# Designing a minibinder for a Streptomyces recombinase

Target, a Streptomyces recombinase sequence: MLQVNPKMLPRLAEVEKNLALRRERAEEKQWLGEIEGIDMTLTFVRTKQADSARPACSHPPGWPVGD

Starting binder, 89 residues: SPAIEAEAEAIVEEIGPVDPQARENIKVLAELFLEDLEEEEERIGPAAARAKKKIFVELLKHLFGPPGEHPPGAVPPSLLKAARKVILG

Backbone model:
């Protein structure tokens, strides 16, 4: 199983930012189906970010909350 | 992989003319999904993989597709249910 390409990480961060902006717009408009679709996609994105951030080096207890 | 990048480009083309940021979003998401799908296809077979890809593409059309092509808040509940299993399952 290959980790996400390091060059993909900045692109993925931009995707997450754009999805968050679209979610904000959908909230203003009360587009509930759109919000649900965006949330699924955000979860997928954040899972990929977490897989890429899972280094072989030690990560002590106290990992930042956000999952 | 060049094959996955080419397939992701085909998905962008299928979804339609969108602004450069939406195009990039679709391409990134497609590349990541297709990598997962390629690995999964060995287990579930080509027919199931094609079905999952189709559901994924339909969701992207609703999220990033050309303005005015999809009614706001009208994402079909059946698509949302199917997409949850395909993307998050």

The target site is mostly helical. It offers nonpolar side chains, including L12, V15, L19, M40 and F44, among charged ones such as R11, R22, E36 and K48. The binder meets it with helices 2, 3 and 4 and a loop.

All structures and outcomes here are computed predictions, scored at the interface rather than measured. Each variant is made from the baseline, the best design so far, and compared with it. Substitutions are always in the binder.

## The nonpolar surface around target M40 and F44

Binder L29, on helix 2, touches target V15, T41 and F44, while F64, on helix 3, touches target L19 and R22. What does L29→F/F64→D do?

Predicted affinity falls steeply. The binder cannot be placed reliably, so there are no contacts to interpret. Crowding at 29 or a charge beside target L19 could be responsible.

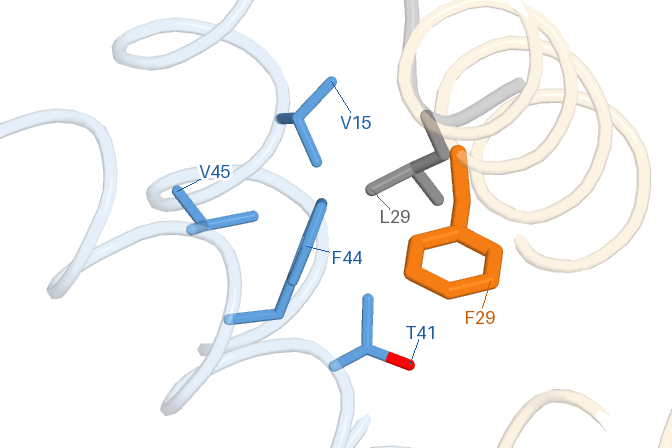
L29→F, with the old side chain gray, the new one orange, and target V15, T41, F44 and V45 blue. These views use one predicted model apiece and draw its polar contacts as dashes; only those that persist from model to model count as bonds in the text.

On helix 4, L80 lies against target G33, E36 and M40, and L88 against target M40 and T43. How does L80→K/L88→V fare?

It is predicted to bind worse. K80 forms a salt bridge with target E36 but leaves G33 and M40, and V88 loses target T43. The ion pair apparently cannot repay the lost packing.

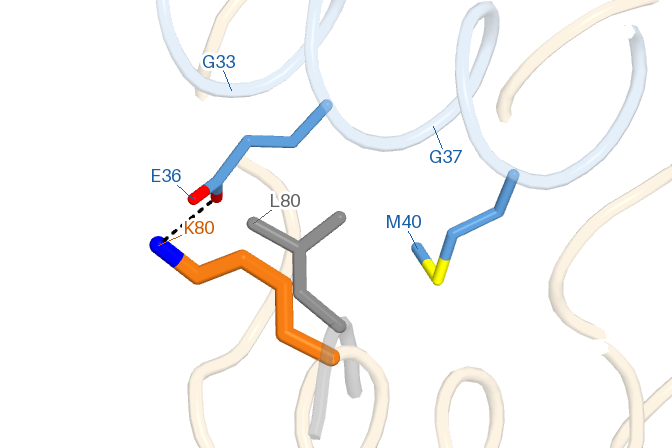
L80→K beside target G33, E36, G37 and M40.

Binder L32 meets target V4, L12, F44 and K48. What follows from L32→Y/L88→I, which also alters the contact with target M40 and T43?

The score is about level, so the baseline stays. Y32 trades target V4 for M8, and I88 keeps both partners. Both positions seem to accept another large side chain.

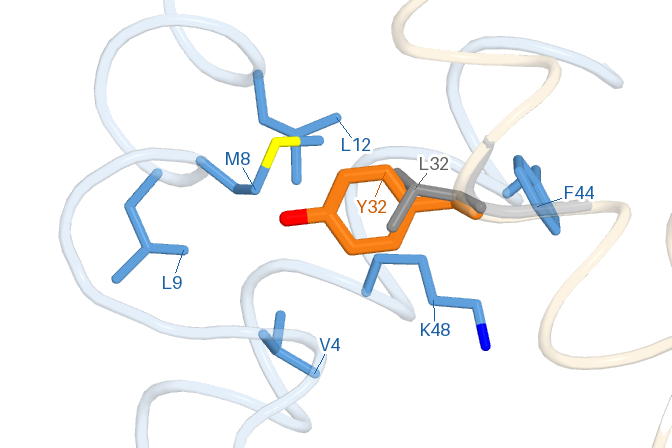
L32→Y among target V4, M8, L9, L12, F44 and K48.

Binder Q21, on helix 2, rests on target N18, and I87, on helix 4, on target F44. What is the effect of Q21→R/I87→L?

It is predicted to bind better and becomes the baseline. L87 reaches target M40 as well as F44, R21 only grazes target N18, and binder D19 gains a salt bridge to target R22. Leucine's shape may span this patch better, although neither substitution is tested alone.

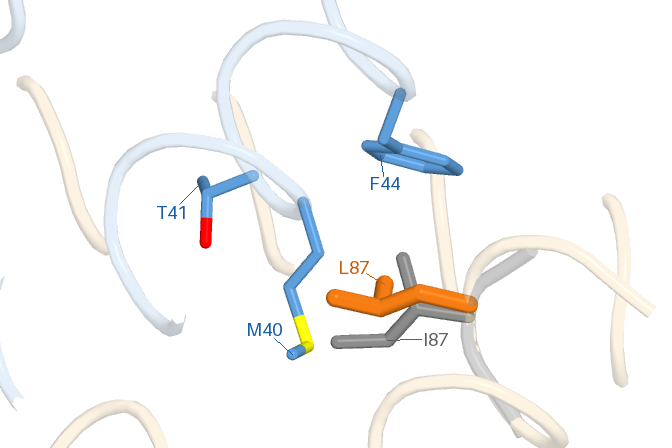
I87→L beside target M40, T41 and F44.

Binder L63 touches target G37 and I38 and makes a backbone hydrogen bond to R22, while L29 meets target V15, T41 and F44. How does L29→I/L63→I compare?

It is inferior by the score. Both residues keep their partners, and binder F33 gains contact with target F44, so the contacts do not explain the decline.

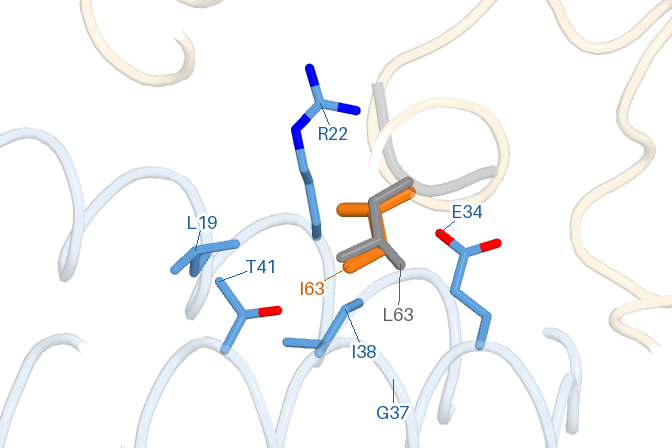
L63→I among target L19, R22, E34, G37, I38 and T41.

## The target helix bearing R11 and V15

Binder E24 forms a salt bridge with target R11, and N25 touches target V15. What happens with E24→Y/N25→L?

Predicted affinity hardly moves, and neither is kept. Y24 lies along target R11, E14 and V15, and L25 reaches target V15, L19 and R22. The added packing may be offset by losses, including the salt bridge and binder L63's hydrogen bond.

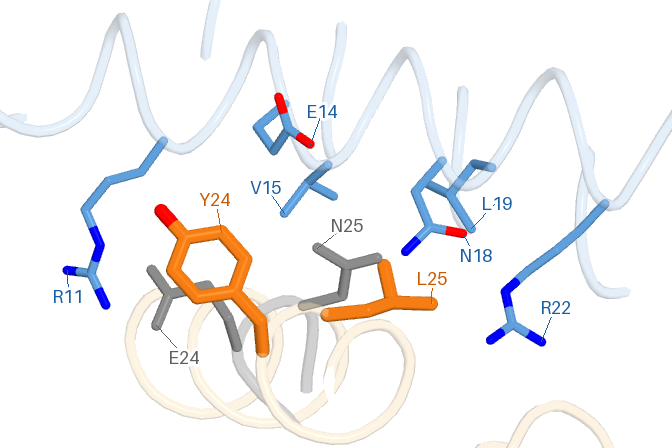
E24→Y/N25→L beside target R11, E14, V15, N18, L19 and R22.

Binder E31 also pairs with target R11, while P72, in the loop, sits against target W31. What does E31→Q/P72→E change?

It is predicted to bind about equally, leaving the baseline in place. Q31 only brushes target M8 and R11, and E72 finds no lasting partner. Neither original contact seems essential.

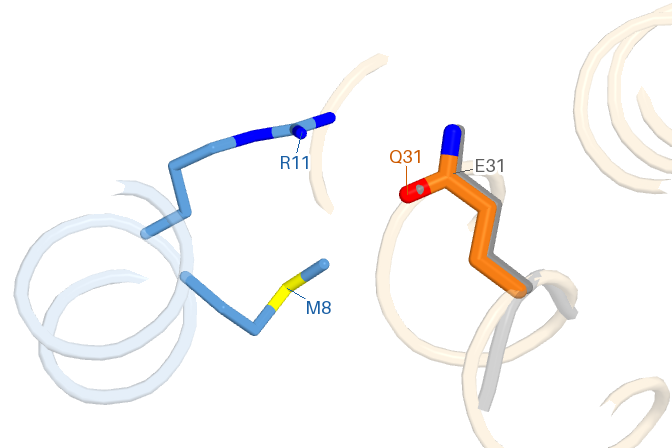
E31→Q near target M8 and R11.

Binder V28 nestles among target M8, R11, L12 and V15, and L87 spans target M40 and F44. How does V28→D/L87→F perform?

It is predicted to bind far worse. D28 forms a salt bridge with target R11 but leaves L12 and V15, while binder D19 and E31 lose their salt bridges. F87 keeps both partners. A carboxylate in a nonpolar niche is a likely cost, though phenylalanine's bulk may contribute.

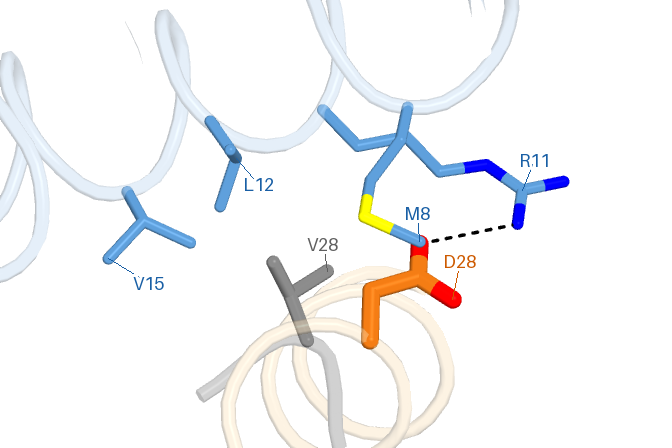
V28→D among target M8, R11, L12 and V15.

Binder R21 skims target N18, and N25 touches target V15. What comes of R21→Q/N25→A?

The score is essentially unchanged, and the baseline stands. A25 still reaches target V15, and Q21 remains marginal. This hints that the earlier gain owes more to L87 than to R21.

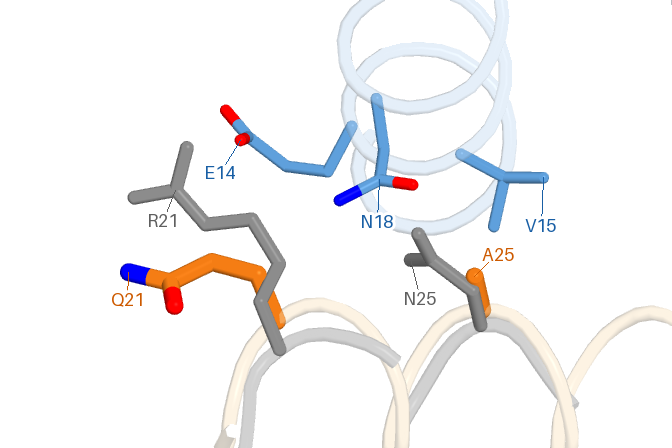
R21→Q/N25→A near target E14, V15 and N18.

What about V28→I/F64→D, replacing the valine beside target M8, R11, L12 and V15 and the ring against target L19 and R22?

The pair is predicted to diminish binding greatly. I28 loses target L12. D64 forms a salt bridge with target R22 but abandons L19, and binder D19 and E31 lose their bridges. Both variants carrying D64 fare badly, suggesting that the ring matters, though neither isolates it.

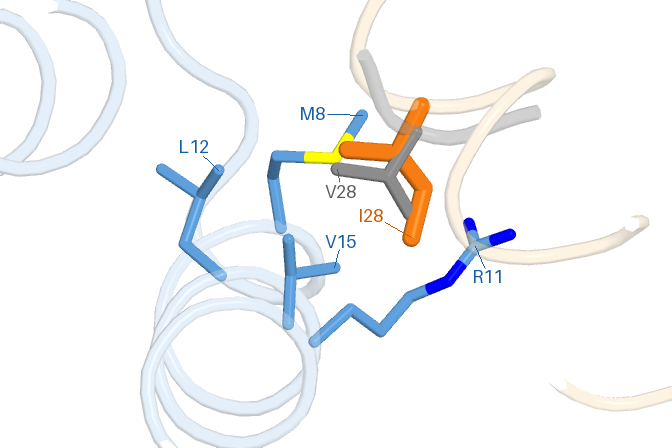
V28→I among target M8, R11, L12 and V15.

R21→Q/V28→T changes the light contact with target N18 and puts a hydroxyl in that same valine's niche. What results?

Predicted affinity holds roughly steady, and the baseline is retained. T28 loses target M8 and L12 but keeps V15 and hydrogen-bonds to R11. Threonine may be tolerated because it is uncharged and close to valine in size.

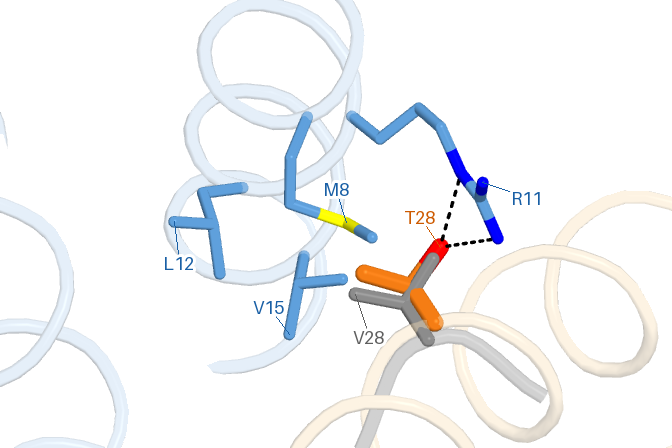
V28→T among target M8, R11, L12 and V15.

## The target stretch from W31 to F44

Binder F33 grazes target F44, while L80 covers target G33, E36 and M40. How does F33→K/L80→V fare?

Predicted affinity falls. Binder K33 now rests against target F44, but V80 no longer reaches target G33. Glycine has no side chain to offer, so covering it may take leucine's reach, although the new charge could also matter.

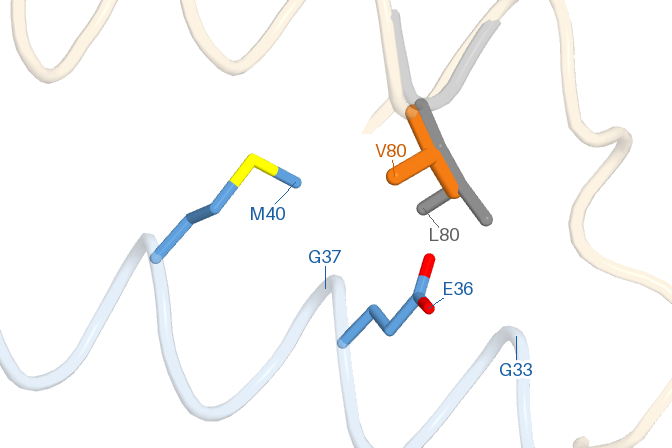
L80→V beside target G33, E36, G37 and M40.

Binder E35, on helix 2, lightly meets target L2 and Q3. R84, on helix 4, forms a salt bridge with target E36 and leans on M40. What does E35→Y/R84→I do?

It is far inferior by the score, and no dependable arrangement of the complex emerges. Isoleucine cannot supply arginine's ion pair, a plausible cause, but the tyrosine cannot be excluded.

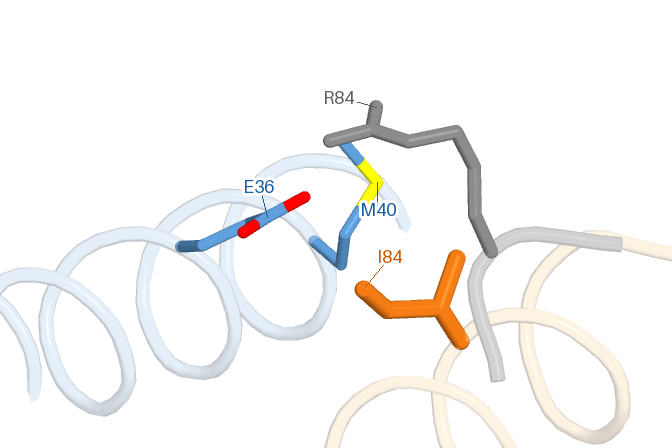
R84→I beside target E36 and M40.

Binder H62, on helix 3, just reaches target E34, and P67, in the loop, has no consistent partner. What follows from H62→Y/P67→E?

The pair is predicted to boost binding and is carried forward. Y62 only brushes target E34, as E67 does target W31. Such faint contacts leave the gain unexplained.

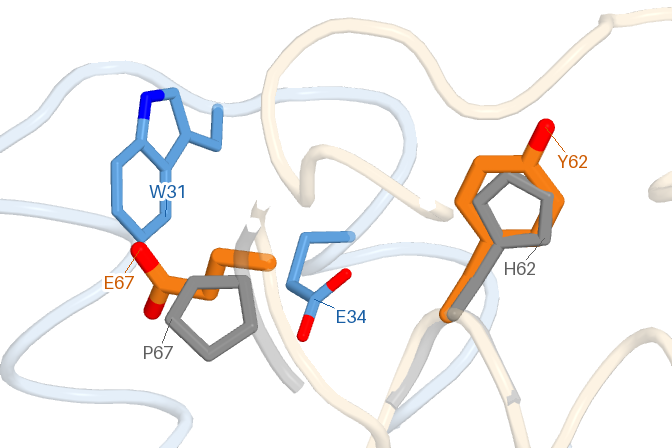
H62→Y/P67→E near target W31 and E34.

Binder L63 engages target R22, G37 and I38, and L80 covers target G33, E36 and M40. How does L63→I/L80→V compare with the new baseline?

It is predicted to bind much worse. I63 keeps its partners, but V80 retains only target E36. Lost packing at 80 probably contributes, and side chains branched next to the backbone generally suit helices less well than leucine.

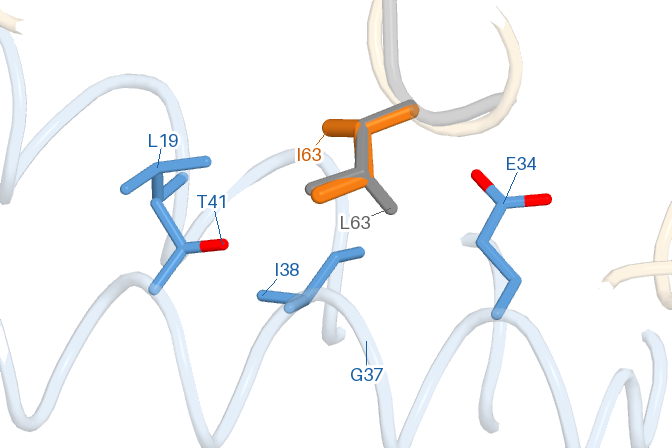
L63→I among target L19, E34, G37, I38 and T41.

Binder Y62 skims target E34, and L87 lies across target M40 and F44. What happens when Y62→H/L87→I restores their starting residues?

Predicted affinity falls, so Y62 and L87 stay. H62 still grazes target E34, while I87 loses target M40. That again points toward leucine at 87, without excluding a role for Y62.

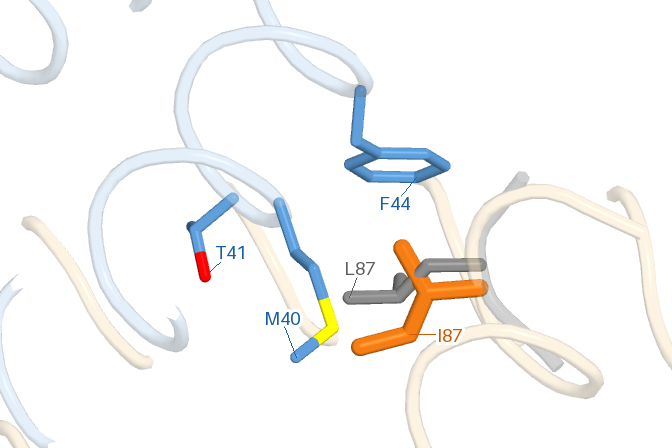
L87→I beside target M40, T41 and F44.

## The whole interface

The best design carries Q21→R/H62→Y/P67→E/I87→L and is predicted to bind far better than the start.

Its sequence: SPAIEAEAEAIVEEIGPVDPRARENIKVLAELFLEDLEEEEERIGPAAARAKKKIFVELLKYLFGPEGEHPPGAVPPSLLKAARKVLLG

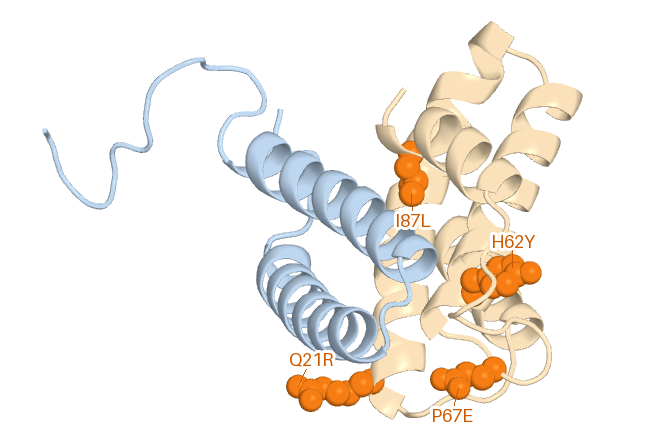
The final complex, with the target pale blue, the binder pale orange and the substituted side chains as orange spheres.

Because substitutions come in pairs, lessons about single positions are inferences. The predictions favor a nonpolar binder face: a small, uncharged residue at 28 and leucine at 29 against target V15, phenylalanine at 64 against target L19, and leucines at 63, 80 and 87 across the target surface from G33 to F44. They also favor keeping binder R84 paired with target E36. Binder Y62 and E67 are favored together for unclear reasons, while positions 21, 24, 25, 31, 32 and 72 tolerate some change, and 88 accepts isoleucine.

The predictions disfavor aspartate at 28 or 64, isoleucine at 63, and valine or lysine at 80. On this target, giving up nonpolar packing for a new salt bridge is repeatedly predicted to be a poor trade.